Residue by residue: an antibody Fv against an HTH luxR-type domain-containing protein

The target is an HTH luxR-type domain-containing protein from Nitrospinota, and the sequence shown may be just one domain of it.

Target: MKWSEKLSPREIEVCGVLAVGNTDREISQILGISLYTVKTHLRNIYSKTEIKNRTSLAVEILKSKNTQKA

Starting antibody Fv, heavy and light chains: VH: QVQLQQSGPGLVKPSQTLSLTCGISGDSISNSKLSWNWLRQSPSRGLEWLGRTYYKSEFWNDYAVSMKSRITINPDTSRNQFSLQLNSVTPEDTAVYYCARTPAEPVPDIPSDLNVWGRGTLVTVSS VL: QSVLTQPPSASGTPGQRVTISCSGSSSDLGGYLINWYQQVPGKPPKLLIYYANNRRSGVSDRFSGSKSGTSASLAISGLQSEDEADYYCEAIDVLSGLSVFGGGTKLTVL

In silico complex, binder last:
Amino acid sequence: MKWSEKLSPREIEVCGVLAVGNTDREISQILGISLYTVKTHLRNIYSKTEIKNRTSLAVEILKSKNTQKA
Amino acid sequence: QVQLQQSGPGLVKPSQTLSLTCGISGDSISNSKLSWNWLRQSPSRGLEWLGRTYYKSEFWNDYAVSMKSRITINPDTSRNQFSLQLNSVTPEDTAVYYCARTPAEPVPDIPSDLNVWGRGTLVTVSS
Amino acid sequence: QSVLTQPPSASGTPGQRVTISCSGSSSDLGGYLINWYQQVPGKPPKLLIYYANNRRSGVSDRFSGSKSGTSASLAISGLQSEDEADYYCEAIDVLSGLSVFGGGTKLTVL
Repeated sequence: MKWSEKLSPREIEVCGVLAVGNTDREISQILGISLYTVKTHLRNIYSKTEIKNRTSLAVEILKSKNTQKA
Repeated sequence: QVQLQQSGPGLVKPSQTLSLTCGISGDSISNSKLSWNWLRQSPSRGLEWLGRTYYKSEFWNDYAVSMKSRITINPDTSRNQFSLQLNSVTPEDTAVYYCARTPAEPVPDIPSDLNVWGRGTLVTVSS
Repeated sequence: QSVLTQPPSASGTPGQRVTISCSGSSSDLGGYLINWYQQVPGKPPKLLIYYANNRRSGVSDRFSGSKSGTSASLAISGLQSEDEADYYCEAIDVLSGLSVFGGGTKLTVL
């Protein structure tokens, strides 16, 4: 996946949890990391992916999923 | 309060299709916060996740990579149940099969009553 | 075949602390959410720890979990005879939602 190529494993976790609609505070709870750390990861993610905002990032992540229609 | 009730034959011949059904009471299969899973457990392989179905505007399935070629999970809203079909079984498919309710997506808190498992169904694939 | 490795067995005496490891076969556990289950004979698995270190409501604080880059651990402090059970780790790919289980660890309380 192009958007994930330069991301760290932790940044990938943040992306996955973000894409399903969790807020920064909810991501902090799910991953067990500080809100400051979440925001730092997001800044780095935006920089590495060159995606400018949360909505565009979530769209890119969801487009890469290989889910089957039942 | 939520209960999962499994049914289906306990004996299947090799090369045939294993079929099980999980009935849901106390919740709806269309509840978009939840996913509906099939798993199995055997002495040789331990616990294995087989796949799930879940509702997001429509029903979707995810299958374990090892099972994709043989597995089908079918949701049925009218009966509030979901089924497992596993094709071309061998004795290696002998296991206790479970259905289970889990969160559809990562959530900040999992209530103690969210994860619900069926009692298990032993399916023997006899050669 | 499991992509998660657990020791097949572990043991301890009452009051001791025991850890059970869970490690990936070819890569670290980054990008995975890690759950731990307890299973007593004759019953379905019971969720203890979710997302590496979150204790499910109603689970004793003697149980704790952690995750580093290559492995996850379940720790049981103040070991009691009731802790004798099978323990499984589960890794959920955060992007795909696909799940895999470790091979399980039989804990014996001596």

All structures and binding effects below are computed predictions, not measurements. Antibody residues are numbered sequentially along each chain as shown.

Round one starts from the original antibody, which is the best design so far, and pairs heavy-chain Val107 to Lys in CDR-H3 with light-chain Val94 to Ser in CDR-L3. Val107 only grazes target Ile30, while Val94 packs against target Ile12, Glu13 and Gly16. The pair is predicted to render the binder less potent at binding the target, so neither replacement is kept. Lys107 gains a side-chain hydrogen bond to the backbone of target Val20, but Ser94 holds on to Gly16 alone. A likely reason is that serine, smaller and more polar than valine, covers the greasy Ile12 poorly.

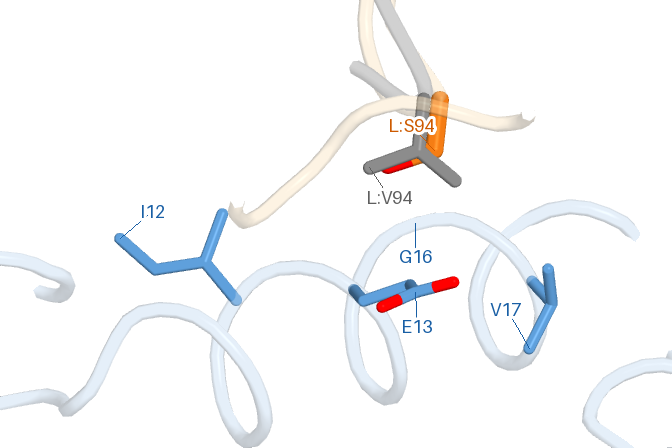
Light-chain Val94 to Ser, old side chain gray and new one orange, with target Ile12, Glu13, Gly16 and Val17 in blue. Throughout, dashed lines are the polar contacts of just the one model drawn; the text follows the consensus of the predictions, so the two can differ.

Round two combines heavy-chain Pro108 to Gly in CDR-H3 with light-chain Asn53 to Phe in CDR-L2. Pro108 packs on target Glu26, Gln29 and Ile30; Asn53 has only slight contact with target Gly32. The pair is predicted to be unfavorable for binding and is dropped. Phe53 now packs on target Leu31 and Gly32, and Gly108 makes a backbone hydrogen bond to target Asn22, but all of the proline's packing is gone. Glycine has no side chain to replace it, which probably outweighs what Phe53 adds.

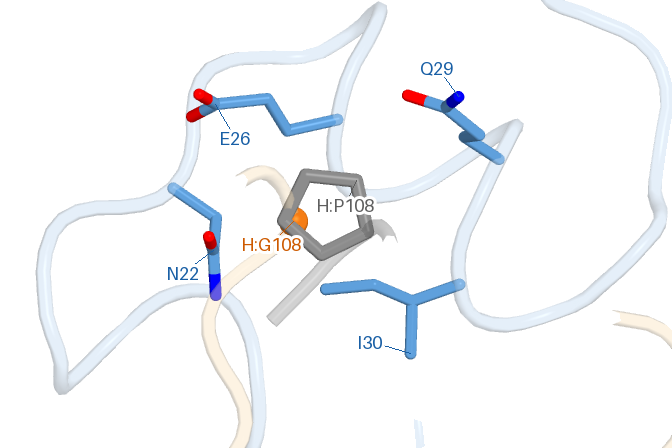
Heavy-chain Pro108 to Gly, with target Asn22, Glu26, Gln29 and Ile30.

Round three changes two CDR-L1 residues, light-chain Asp28 to Ser and light-chain Gly30 to Asp. Asp28 lightly touches target Pro9, and Gly30 lightly touches target Pro9 and Glu13. Per the run, the pair appears to compromise predicted binding, and the best design so far stays as it was. Asp30 packs on target Pro9 and Arg10 and forms a salt bridge with Arg10, yet it also sits near the like-charged Glu13. That repulsion may cancel the benefit of the salt bridge. Ser28 makes no lasting contact.

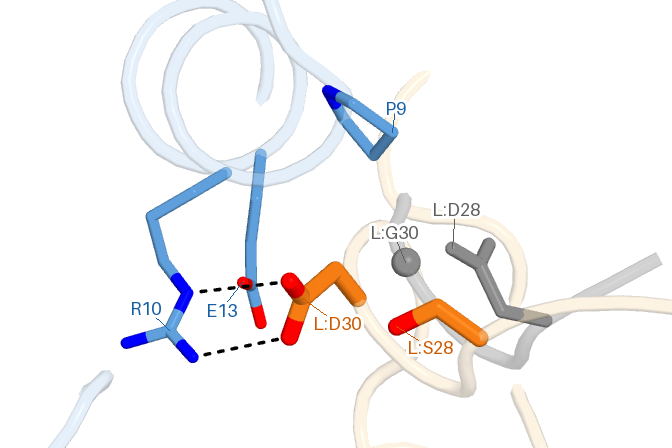
Light-chain Gly30 to Asp and Asp28 to Ser, with target Pro9, Arg10 and Glu13.

Round four pairs light-chain Asn53 to Arg in CDR-L2 with light-chain Gly97 to Tyr in CDR-L3. Asn53 just brushes target Gly32, and Gly97 has no steady contact with the target. According to the structural model, the pair increases predicted binding to the target, so both replacements are carried forward. Even so, Arg53 makes only slight contact with target Leu31, and Tyr97 makes none that lasts. The contacts don't explain the gain, and nothing here says which residue brings it.

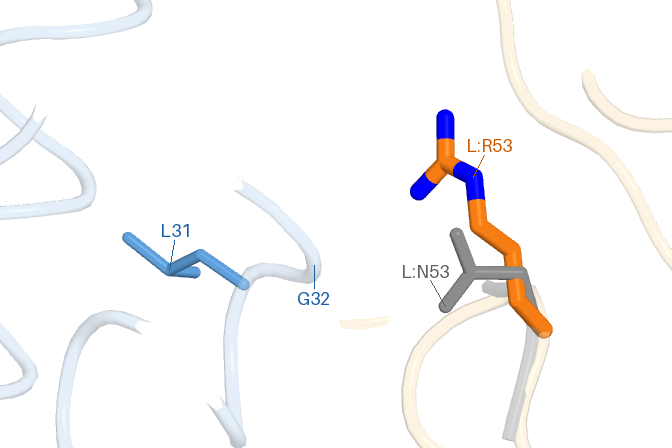
Light-chain Asn53 to Arg, with target Leu31 and Gly32.

Round five tries heavy-chain Tyr54 to Arg in CDR-H2 together with light-chain Asp28 to Glu in CDR-L1. Tyr54 lightly touches target Lys65 and Thr67, and Asp28 does the same with target Pro9. Predicted entry — Tyr54 to Arg with Asp28 to Glu, binder against the target: about level with the best design so far, which stays in place. Arg54 loses its steady contacts, while the longer Glu28 now packs on Pro9. Since the old contacts were weak, there was probably little to lose.

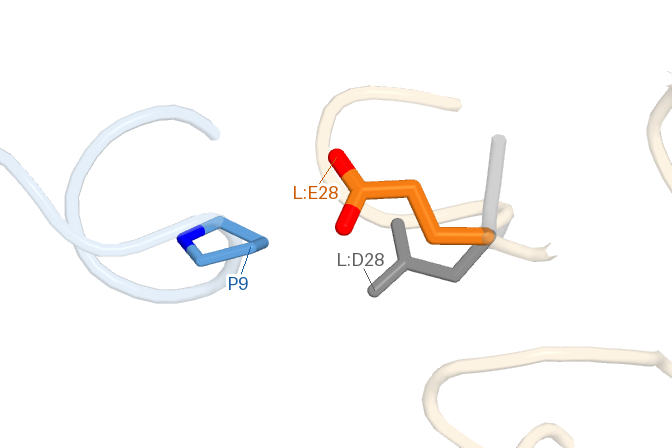
Light-chain Asp28 to Glu, with target Pro9.

Round six replaces heavy-chain Phe59 with Val in CDR-H2 and heavy-chain Pro106 with Lys in CDR-H3. Phe59 pairs backbone to backbone with target Ala70. Pro106 packs on target Ile30 and makes a backbone hydrogen bond to target Asn22. The pair is predicted to render the binder far less potent at binding the target, and it is discarded. The model gives no reliable placement, so no new contacts can be read. A charged lysine is a plausible misfit where proline met a hydrophobic isoleucine, but the part played by Val59 stays unknown.

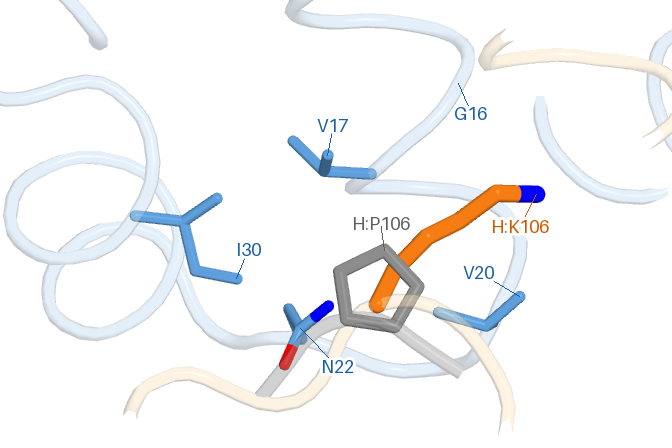
Heavy-chain Pro106 to Lys, with target Gly16, Val17, Val20, Asn22 and Ile30.

Round seven joins heavy-chain Tyr54 to Phe in CDR-H2 with light-chain Tyr97 to Arg in CDR-L3. Tyr54 still has its slight contacts with target Lys65 and Thr67, and Tyr97 has no steady partner. The pair is predicted to be neutral for binding, and the best design so far is unchanged. Phe54 packs on Thr67, and the Arg97 side chain hydrogen-bonds to the backbone of target Gly16. Arg97 also lies near Lys65, another positive charge, which may offset that bond.

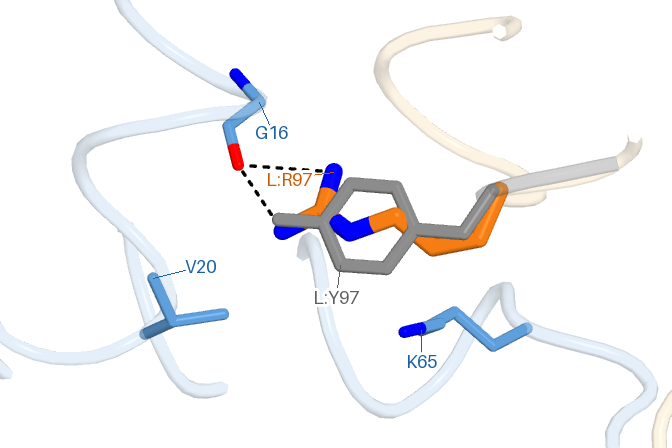
Light-chain Tyr97 to Arg, with target Gly16, Val20 and Lys65.

Round eight swaps light-chain Tyr51 to Ile in CDR-L2 and light-chain Ser96 to Asp in CDR-L3. Tyr51 packs on target Ile30; Ser96 has no steady contact. Per the run, the pair appears to compromise predicted binding badly, and it is not kept. Again the model settles on no trustworthy placement, so the new contacts are unknown. Losing the broad aromatic ring over Ile30 could hurt, as could the added negative charge of Asp96, and this round can't separate the two.

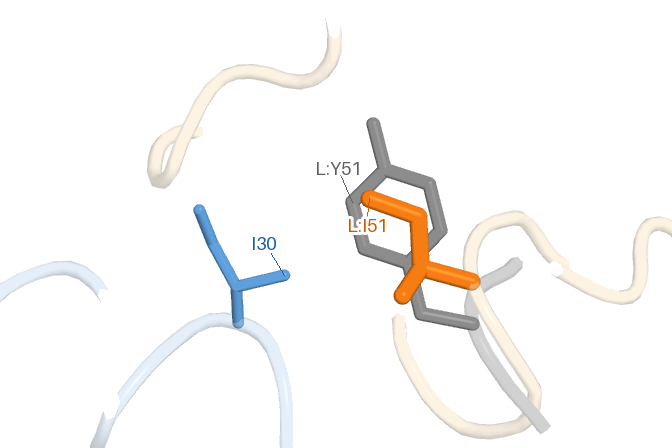
Light-chain Tyr51 to Ile, with target Ile30.

Round nine enlarges two light-chain residues, Leu33 to Phe in CDR-L1 and Leu95 to Phe in CDR-L3. Leu33 only skims target Leu31, while Leu95 packs on target Trp3 and Ile12. According to the structural model, the pair sharply decreases predicted binding to the target, so the best design so far stands. That is striking, because Phe33 now packs on target Val17, and Phe95 reaches Met1, Trp3, Ile12, Cys15, Gly16 and Ile61. Elsewhere, light-chain Gly31 loses its backbone hydrogen bond to target Glu13, and heavy-chain Pro106 leaves Ile30 for Val20. The added bulk may be what disturbs these neighbors.

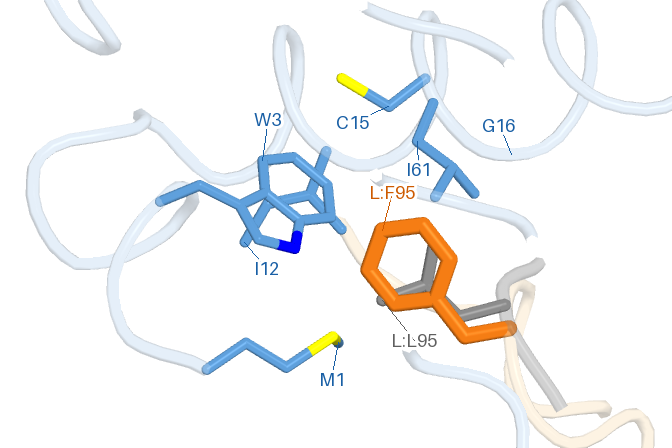
Light-chain Leu95 to Phe, with target Met1, Trp3, Ile12, Cys15, Gly16 and Ile61.

Round ten pairs light-chain Gly31 to Tyr in CDR-L1 with light-chain Leu95 to Ile in CDR-L3. Gly31 makes a backbone hydrogen bond to target Glu13, and Leu95 packs on target Trp3 and Ile12. Predicted entry — Gly31 to Tyr with Leu95 to Ile, binder against the target: a regression from the best design so far, which is retained. Ile95 keeps both of the leucine's contacts. Tyr31 packs on target Pro9 and Ile12 but no longer makes the bond to Glu13, a loss that may count for more than the new packing.

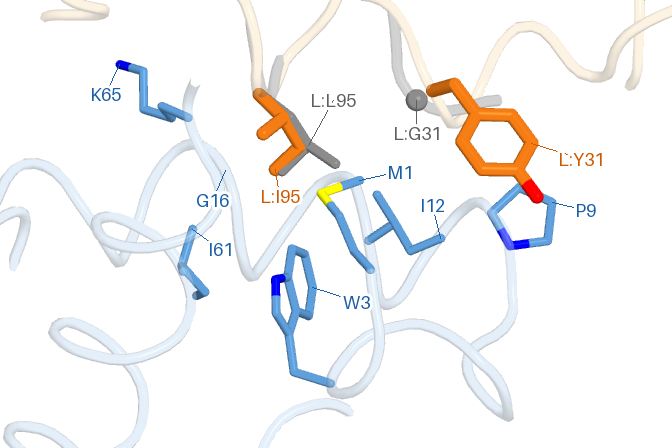
Light-chain Leu95 to Ile and Gly31 to Tyr, with target Met1, Trp3, Pro9, Ile12, Gly16, Ile61 and Lys65.

Round eleven takes the same two light-chain positions as round nine in a polar direction, Leu33 to Ser and Leu95 to Lys. As before, Leu33 barely meets target Leu31, and Leu95 packs on target Trp3 and Ile12. The pair is predicted to render the binder far less potent at binding the target, and it is rejected. No dependable placement comes out of the model. A charged lysine facing tryptophan and isoleucine is a likely problem, though Ser33 may share the blame.

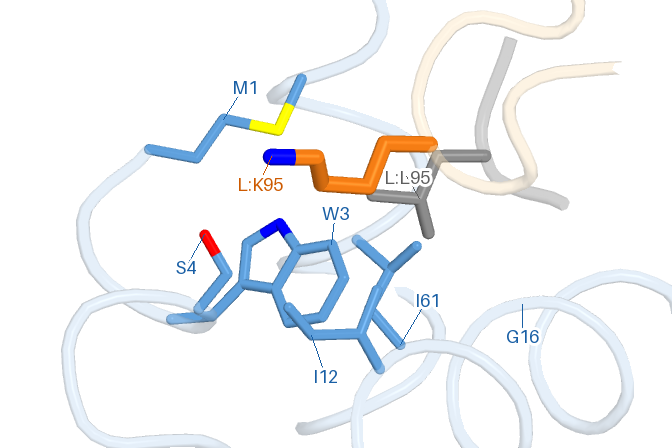
Light-chain Leu95 to Lys, with target Met1, Trp3, Ser4, Ile12, Gly16 and Ile61.

Round twelve combines heavy-chain Glu58 to Leu in CDR-H2 with light-chain Gly31 to Glu in CDR-L1. Glu58 packs on target Lys69 and forms a salt bridge with it; Gly31 makes its backbone hydrogen bond to target Glu13. The pair is predicted to be strongly unfavorable for binding, so it goes no further. Leu58 still packs on Lys69 but, being uncharged, cannot form the salt bridge. Glu31 packs on target Pro9 and Ile12 without the bond to Glu13. Losing both polar links probably matters, in proportions this round can't show.

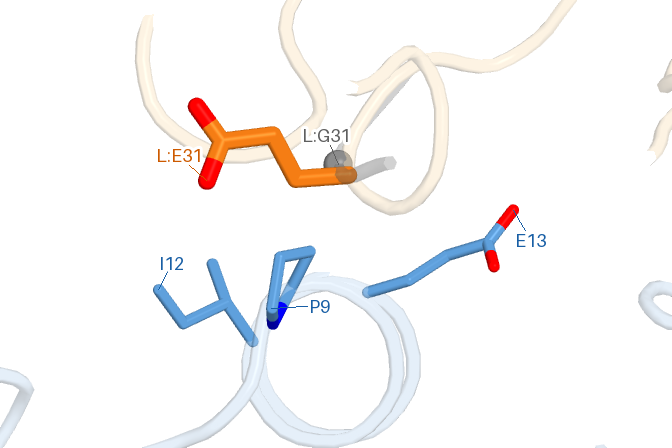
Light-chain Gly31 to Glu, with target Pro9, Ile12 and Glu13.

Round thirteen changes heavy-chain Tyr54 to Leu in CDR-H2 and heavy-chain Glu105 to Phe in CDR-H3. Tyr54 has the same slight contacts with target Lys65 and Thr67, and Glu105 packs on target Val20. Per the run, the pair appears to be neutral for predicted binding, and the best design so far remains. Leu54 has no steady contact, while Phe105 still packs on Val20. With that packing preserved, a roughly even result is reasonable.

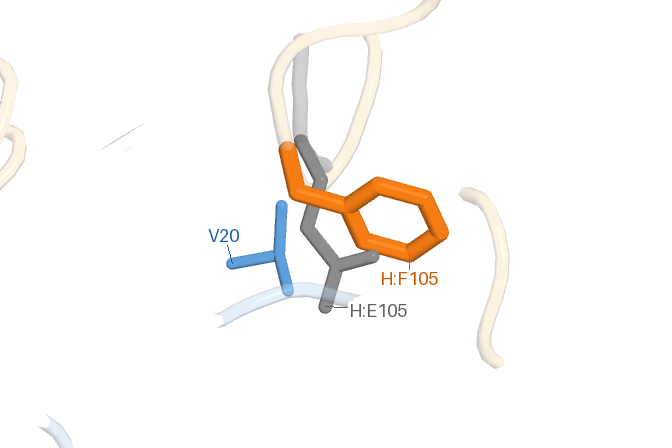
Heavy-chain Glu105 to Phe, with target Val20.

Round fourteen pairs heavy-chain Phe59 to Leu in CDR-H2 with light-chain Leu95 to Ile in CDR-L3. Phe59 pairs backbone to backbone with target Ala70, and Leu95 packs on target Trp3 and Ile12. According to the structural model, the pair increases predicted binding to the target, and both replacements join the best design so far. Leu59 keeps the backbone pairing and Ile95 keeps both packing partners, while heavy-chain Tyr54 gains a hydrogen bond to target Thr67. That bond may help, but the contacts otherwise look much the same and don't account for the gain.

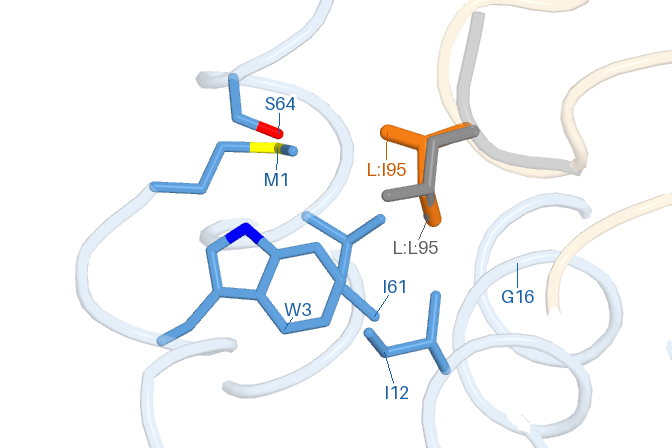
Light-chain Leu95 to Ile, with target Met1, Trp3, Ile12, Gly16, Ile61 and Ser64.

Round fifteen puts light-chain Leu33 to Phe in CDR-L1 alongside light-chain Asn54 to Leu in CDR-L2. Leu33 lightly touches target Ile30 and Leu31, and Asn54 lightly touches target Gln29 and Ile30. Predicted entry — Leu33 to Phe with Asn54 to Leu, binder against the target: an improvement on the best design so far, so both are carried forward. Phe33 packs on target Val17 and Ile30, while Leu54 has no steady contact. Nearby, the light-chain Arg53 side chain moves its hydrogen bonding from the backbone of Leu31 to that of Gln29 and Ile30, and light-chain Ile95 adds packing on Ile61. The larger aromatic ring among hydrophobic residues is a plausible contributor.

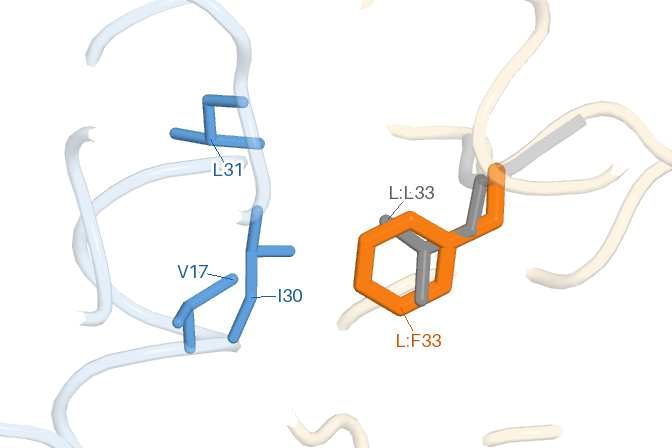
Light-chain Leu33 to Phe, with target Val17, Ile30 and Leu31.

Round sixteen tests light-chain Tyr32 to Asn in CDR-L1 with light-chain Val94 to Ser in CDR-L3. Tyr32 slightly touches target Glu13, and Val94 packs on target Ile12 and Glu13. The pair is predicted to render the binder far less potent at binding the target, and it is left out. Asn32 gains a hydrogen bond to Glu13 and Ser94 still packs on Ile12, but the whole antibody shifts, and heavy-chain Glu105 and Pro106 both come away from target Val20. Trading two largely hydrophobic side chains for smaller polar ones may loosen this side of the interface.

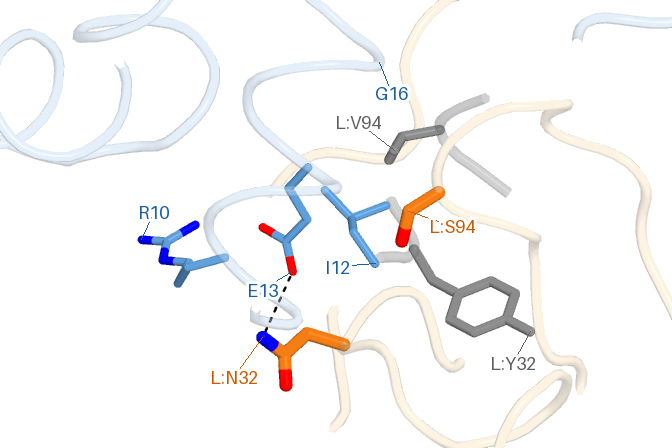
Light-chain Val94 to Ser and Tyr32 to Asn, with target Arg10, Ile12, Glu13 and Gly16.

Round seventeen pairs light-chain Gly30 to Arg in CDR-L1 with light-chain Arg56 to Leu in CDR-L2. Gly30 lightly touches target Pro9 and Glu13; Arg56 has no steady contact. The pair is predicted to be neutral for binding, so the best design so far is kept. Arg30 packs on Pro9 and Leu56 touches nothing for long, while heavy-chain Pro108 loses its packing on target Ile30. The new packing and the lost packing may roughly balance.

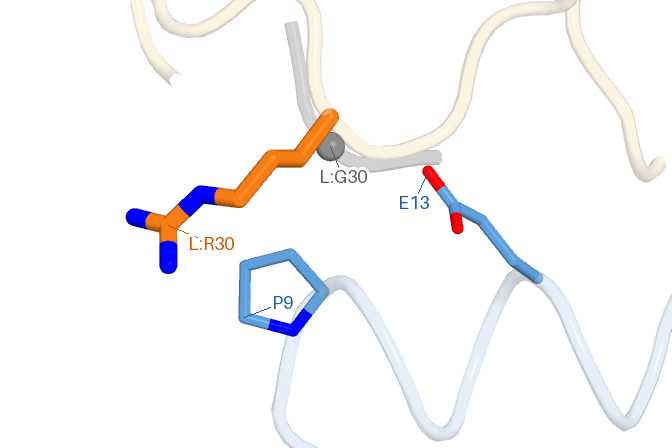
Light-chain Gly30 to Arg, with target Pro9 and Glu13.

The overall best is therefore the design from round fifteen, predicted to bind far better than the starting antibody. It carries heavy-chain Phe59 to Leu and light-chain Leu33 to Phe, Asn53 to Arg, Asn54 to Leu, Leu95 to Ile and Gly97 to Tyr.

Final design, heavy and light chains: VH: QVQLQQSGPGLVKPSQTLSLTCGISGDSISNSKLSWNWLRQSPSRGLEWLGRTYYKSELWNDYAVSMKSRITINPDTSRNQFSLQLNSVTPEDTAVYYCARTPAEPVPDIPSDLNVWGRGTLVTVSS VL: QSVLTQPPSASGTPGQRVTISCSGSSSDLGGYFINWYQQVPGKPPKLLIYYARLRRSGVSDRFSGSKSGTSASLAISGLQSEDEADYYCEAIDVISYLSVFGGGTKLTVL

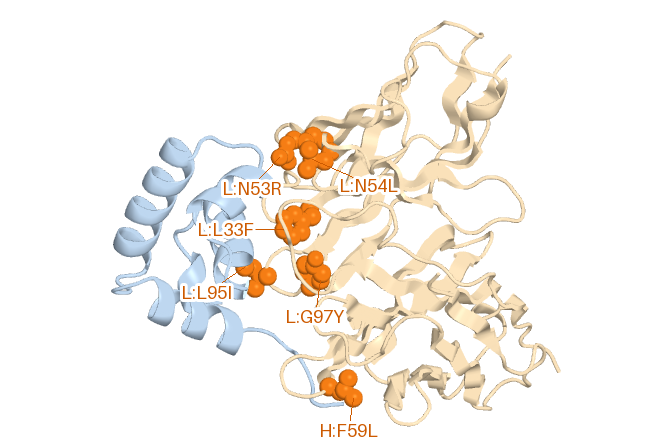
The whole final complex, target pale blue and binder pale orange, with the side chains that differ from the start as orange spheres.

So what does this target want from a binder? The predictions favor hydrophobic side chains over its greasy patches. Light-chain Ile95 covers target Met1, Trp3, Ile12 and Ile61. Lys or Phe there came with large losses, though always beside a second change. Light-chain Val94 is worth keeping on Ile12 and Glu13, since Ser lost in both pairs that included it. Light-chain Phe33 suits Val17 and Ile30 in the final design, but it also appeared in a badly losing pair with Phe95, so its value may depend on its neighbors. Light-chain Tyr51 and heavy-chain Pro106 and Pro108 complete the cover around Ile30, and every pair that replaced one of them did worse.

Charge needs matching. Heavy-chain Glu58 pairs with target Lys69 and light-chain Lys67 with target Glu13, so keep the first acidic and the second basic; Lys67 was never tested. Avoid placing acids near Glu13 or burying lysine among hydrophobic residues. Leave light-chain Gly31 small, because both larger replacements came with losses, even as they gained packing. At the target's tail, heavy-chain Leu59 and Asn61 pair with the backbone of Ala70 and Gln68, with Trp60 packing alongside, so preserve the shape of that loop.

Heavy-chain Tyr54 looks tolerant, having taken Arg, Phe and Leu in pairs that came out even. The gains credited to light-chain Arg53 and Tyr97 remain tied together, and testing each alone would be a sensible next step.